Sequence changes in a minibinder against pimeloyl-ACP methyl ester carboxylesterase

The target is pimeloyl-ACP methyl ester carboxylesterase from Alphaproteobacteria.

Target sequence: MQHAPMTLEKWSKCGKYFEWQDHHVYYQRGGSGEVLLTLHGFPTCSWDWAWVARDLIKDFHMIVPDLLDYGRSLNSRKKTCSIMDQADMLEALMAHREAGEAHILAHDVGDTVTQELLARQNEGKLSFRIKSVLFLNGGMLPHLHRPRTVQTLLAGKAGPLIARSASKKKFLTGFADVFGPNTRPSGALLEEFWPAMLGVNGRGAFARRIRYMHERLEHANRWVGALKQTIAPMMLINGLADPVSGAHAADGIEREIGMKVVRLPGIGHFPQIEAPETIVELVHQFQDCIVKNGYVQPSPLKHSAWVK

Starting sequence of the 69-residue minibinder: DEYRERQQEKRDELYDYLSELERRLDEGDLSDEEYDRRVEEARRQMRQIDPDDYDLEDLHRQYDEEQRR

Every structure and binding outcome here is a prediction from a modeled interface, not a measurement.

The first design makes the swap Y54Q in the binder's loop before helix 3, and it is computed to be neutral. The tyrosine rests against target C14 and hydrogen bonds through its backbone to target K16, whereas glutamine only grazes both. Binder Q8 picks up a hydrogen bond to the backbone of target K13, which may offset the loss. The starting design remains the parent sequence, the one on which new swaps are made.

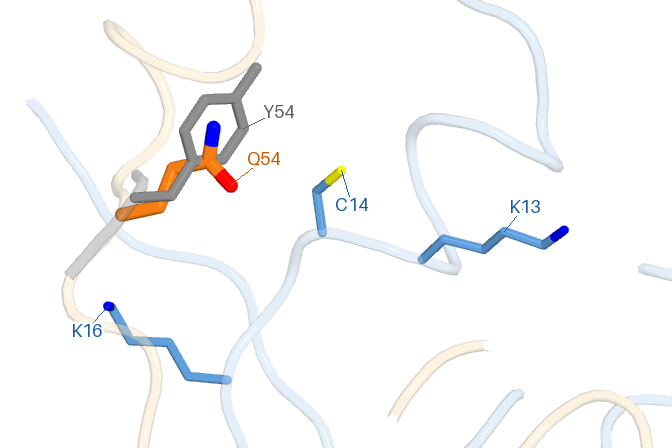
Y54Q beside target K13, C14 and K16, with the old side chain in gray, the new one in orange and target residues in blue. Only one of the repeated predictions is pictured each time, with dashes for its possible hydrogen bonds; the text follows the consensus of the predictions, so the two can differ.

Pairing Y54D with E57L, early in helix 3, is computed to be strongly unfavorable. In the parent sequence these positions lie against target C14 and G31, respectively, but the variant cannot be placed reliably, so there are no new contacts to read. A short, charged aspartate may replace the ring poorly, though the leucine could equally be responsible. Both swaps are dropped.

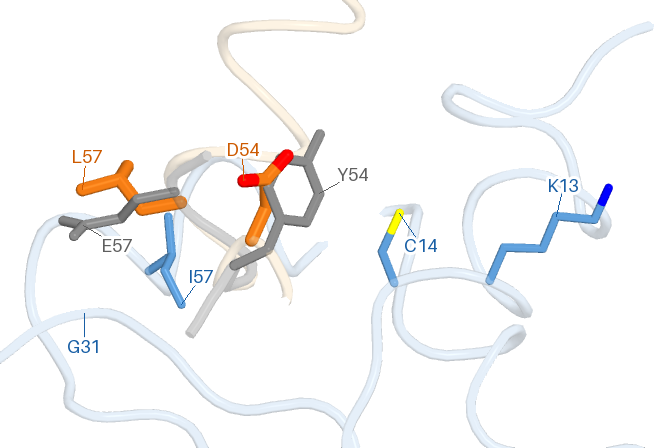
Y54D and E57L with target K13, C14, G31 and I57.

L56Y, at the start of helix 3, is computed to be unfavorable. The leucine nestles among target W11, C14, Q28, R29, G30 and I57, and its backbone hydrogen bonds to that of R29. With tyrosine, the binder's position becomes uncertain. The likely reading is that this pocket fits a compact aliphatic side chain better than a long ring with a polar tip. Leucine stays.

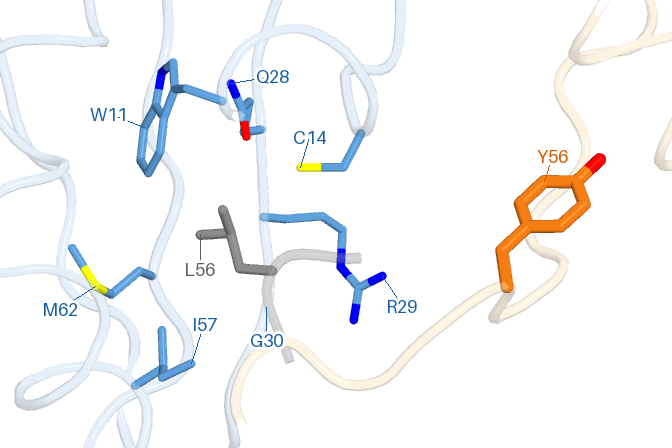
L56Y laid onto the earlier design's pose, among target W11, C14, Q28, R29, G30, I57 and M62.

The next design combines Y15R in helix 1 with D55Q in the loop and is computed to be unfavorable. Binder Y15 had hydrogen bonded to target Y17 and leaned on target R72, while binder D55 had formed a salt bridge with target R29. No trustworthy arrangement emerges for the variant. Placing a positive charge near R72 and removing the charged partner of R29 are both plausible costs, and neither swap is kept.

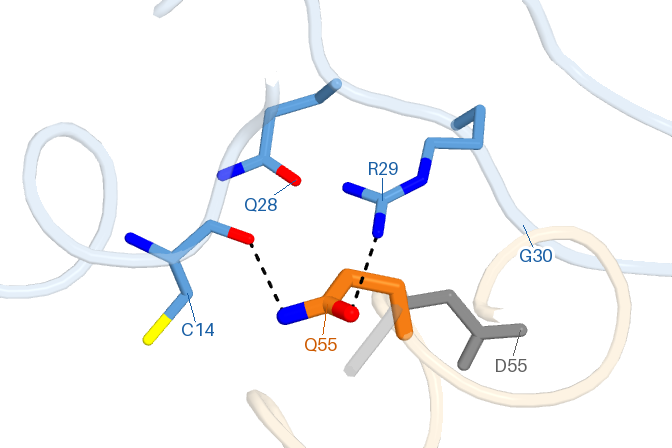
D55Q with target C14, Q28, R29 and G30.

In helix 2, R43Q is computed to make little difference. The arginine pairs with target E19, hydrogen bonds to the backbone of D22 and lies against H24 and L74. Glutamine keeps the L74 contact and bonds to the backbone of target V200 instead. New hydrogen bonds from binder Y15 and Y35 perhaps make up for the missing salt bridge. The parent sequence is unchanged.

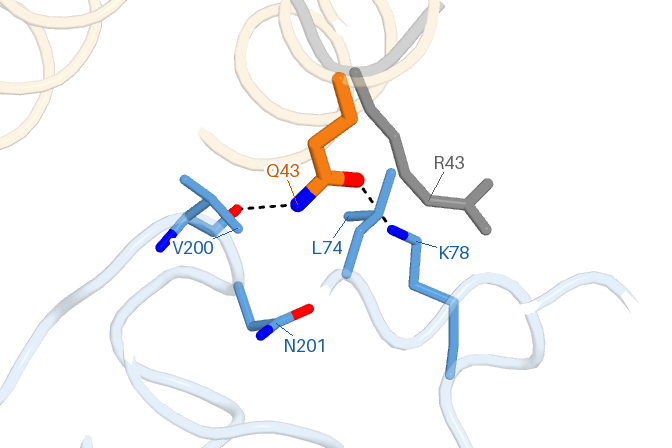
R43Q, with the old binder laid onto the new pose, near target L74, K78, V200 and N201.

The loop swap D55S is computed to be neutral. Serine gives up the salt bridge to target R29 and the contact with G30. The binder shifts, bringing its Q8 against target C14 and its Y15 against target L74. The charge pair thus seems dispensable when other contacts can form, but the swap is not carried forward.

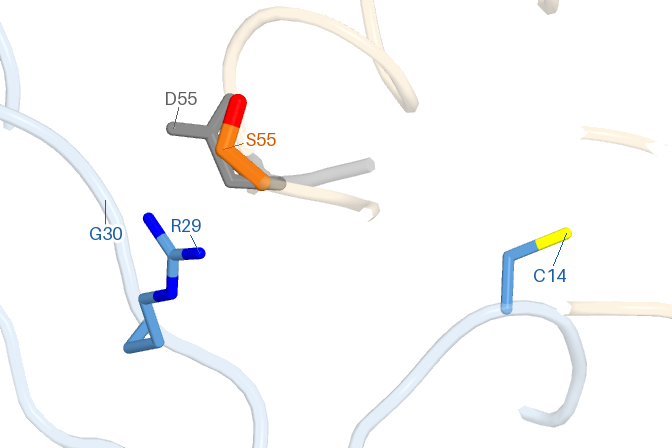
D55S with target C14, R29 and G30.

Together, S19G in helix 1 and P51L in the loop are computed to be favorable. Neither original residue touches the target consistently. Afterward, the glycine just brushes target L74, and the leucine's backbone hydrogen bonds to target K16. The binder also resettles, with its R11 bonding to the backbone of target K13 and G15. Replacing proline frees a backbone NH and relaxes the loop's geometry, which may help it meet the target's strand, although the two swaps cannot be credited separately. This design becomes the parent sequence.

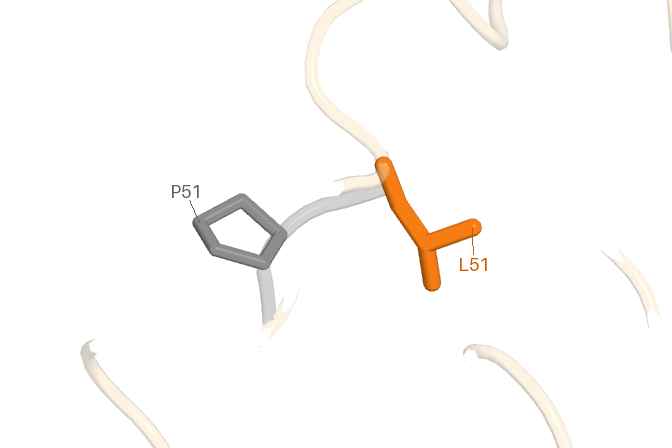
P51L, with no target residue close enough to be drawn.

H60Y in helix 3 is computed to be unfavorable. Histidine sits against target M6, A53 and R54. Tyrosine keeps these neighbors, adds target I57 and hydrogen bonds to the backbone of A50. Back in the loop, however, binder D52 loses its links to target R29 and R97, and binder Y54 loses its backbone bond to target K16. The larger ring may gain its local contacts by displacing the loop, and histidine is retained.

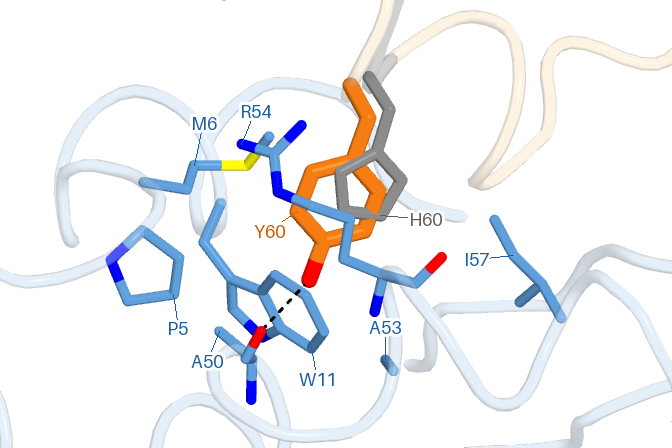
H60Y among target P5, M6, W11, A50, A53, R54 and I57.

A design with G19N in helix 1 and Y63D in helix 3 is computed to be unfavorable. Asparagine only skims target L74 and V200. At binder position 63, the ring had covered target M6 and K10, and aspartate stays on M6 while forming salt bridges with K10 and R54. Meanwhile, binder R47 and D52 lose their salt bridges to target E19 and R97. Those distant losses may outweigh the new pairs, but either swap could be the cause. Both are discarded.

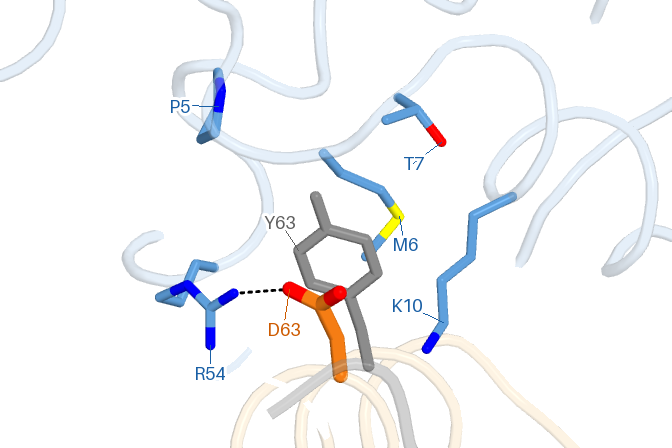
Y63D with target P5, M6, T7, K10 and R54.

E9D in helix 1, combined with D52E in the loop, is computed to be favorable. Both swaps preserve charge and alter only reach. Binder position 9 goes from no consistent contact to a glancing one with target K13. Position 52 keeps its backbone bond to target K16 and its salt bridge to R97, but loses a backbone bond to R29. These contacts do not explain the gain. Both swaps enter the parent sequence.

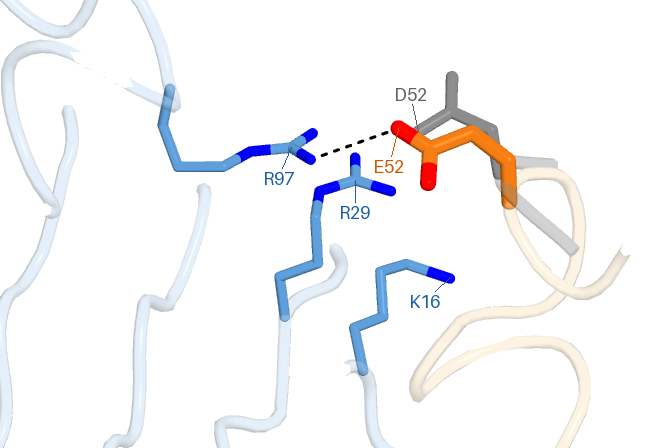
D52E with target K16, R29 and R97.

Reversing a charge in helix 1 with E22R is computed to be strongly favorable. Glutamate had hydrogen bonded to target S76 and the backbone of R77. Arginine lies instead against target N201, close to the like charge of R208, which alone would look unpromising. Along the same helix, though, binder Y15 leaves target Y17 to bond with H24 and rest on Y26, and binder L18 meets target V200. The benefit probably comes from this wider repacking of helix 1. The parent sequence now carries R22.

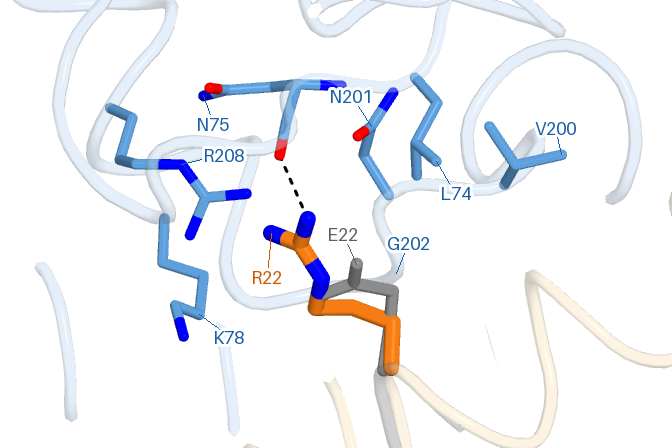
E22R, with the old binder laid onto the new pose, near target L74, N75, K78, V200, N201, G202 and R208.

The helix 3 pair E57T and Y63E is computed to be neutral. Threonine turns a packing contact with target G31 into a hydrogen bond to its backbone. Glutamate forms a salt bridge with target K10, replacing the tyrosine's packing on M6 and K10 and its bond to the P5 backbone. An acid at binder position 63 is therefore tolerable in this setting, but the parent sequence stands.

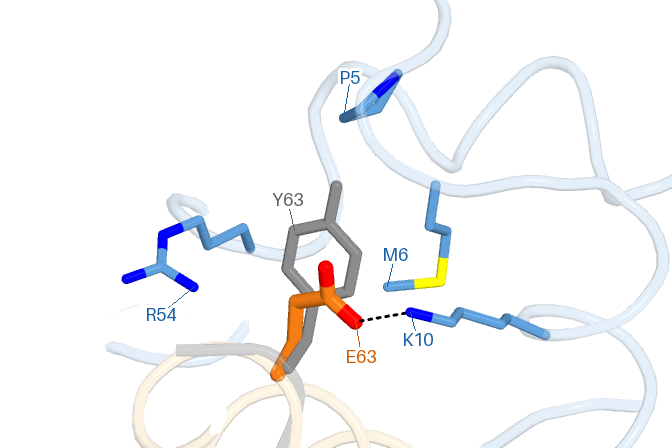
Y63E with target P5, M6, K10 and R54.

In the loop, Y54W is computed to be unfavorable. Tryptophan preserves the contact with target C14 and the backbone bond to K16, but loses the tyrosine's packing against K13. Binder Q8 also loses its hydrogen bond to the backbone of target K13. Since the smaller glutamine was tolerated in the starting design, the trouble may be the indole's bulk. Tyrosine remains.

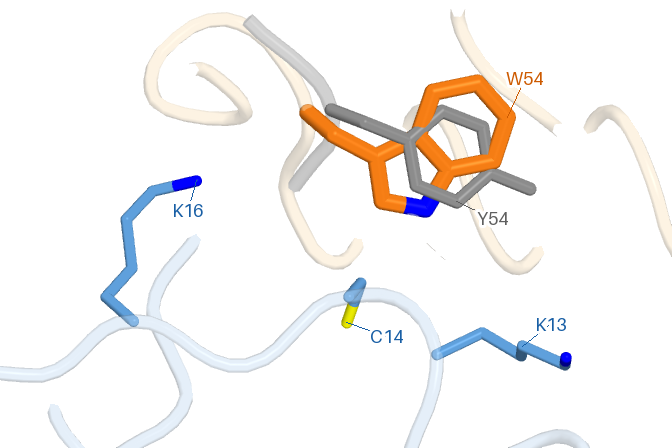
Y54W with target K13, C14 and K16.

Y15H and L25N, both in helix 1, are computed to be strongly unfavorable as a pair. Histidine stays against target R72 and V200 and hydrogen bonds to R72, but lacks the tyrosine's bond to H24 and its packing on H24 and Y26. Binder position 25 loses only a faint contact with target K78. Binder Q8 and D9 also let go of target K13. The smaller ring at position 15 is the likelier cause, though it is not tested alone, and neither swap is adopted.

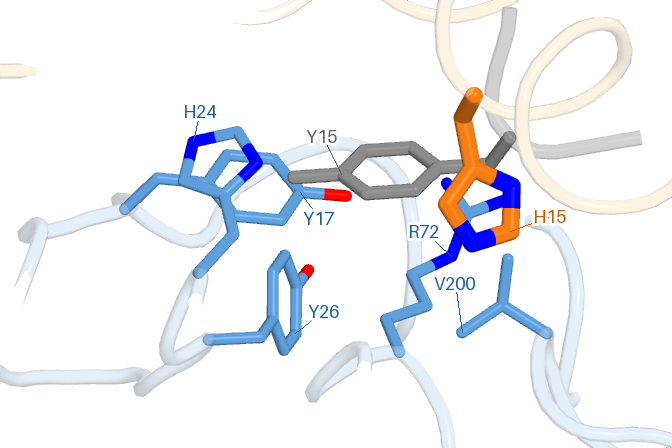
Y15H among target Y17, H24, Y26, R72 and V200.

The best design overall carries E9D, S19G, E22R, P51L and D52E. Relative to the start it is computed to be strongly favorable, and its interface is predicted with confidence.

Final sequence: DEYRERQQDKRDELYDYLGELRRRLDEGDLSDEEYDRRVEEARRQMRQIDLEDYDLEDLHRQYDEEQRR

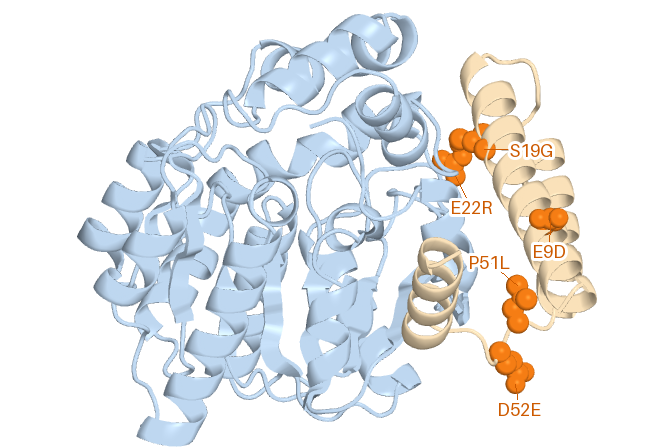
The whole final complex, with the target in pale blue, the binder in pale orange and the side chains that differ from the start as orange spheres.

For this target, the predictions favor a binder whose helix 3 sets leucines at 56 and 59 against the patch around target W11 and C14, with histidine at 60 beside target M6 and I57. In the loop, they favor backbone hydrogen bonds to target K16, supplied here by binder L51, E52 and Y54. On helix 1, they favor arginine at 22 and a tyrosine at 15 that reaches target H24 and Y26, supported by binder L18 on target V200. Binder G19 with L51, and D9 with E52, have support only as pairs.

Salt bridges surround these contacts in the model, including binder R43 with target E19 and binder D55 with target R29, but either of those binder positions accepts a neutral polar residue at little predicted cost. The predictions argue against larger rings at binder positions 54, 56 and 60 and, on the weaker evidence of paired swaps, against replacing Y15. They also discourage adding a local contact at the expense of the loop's hold on the target.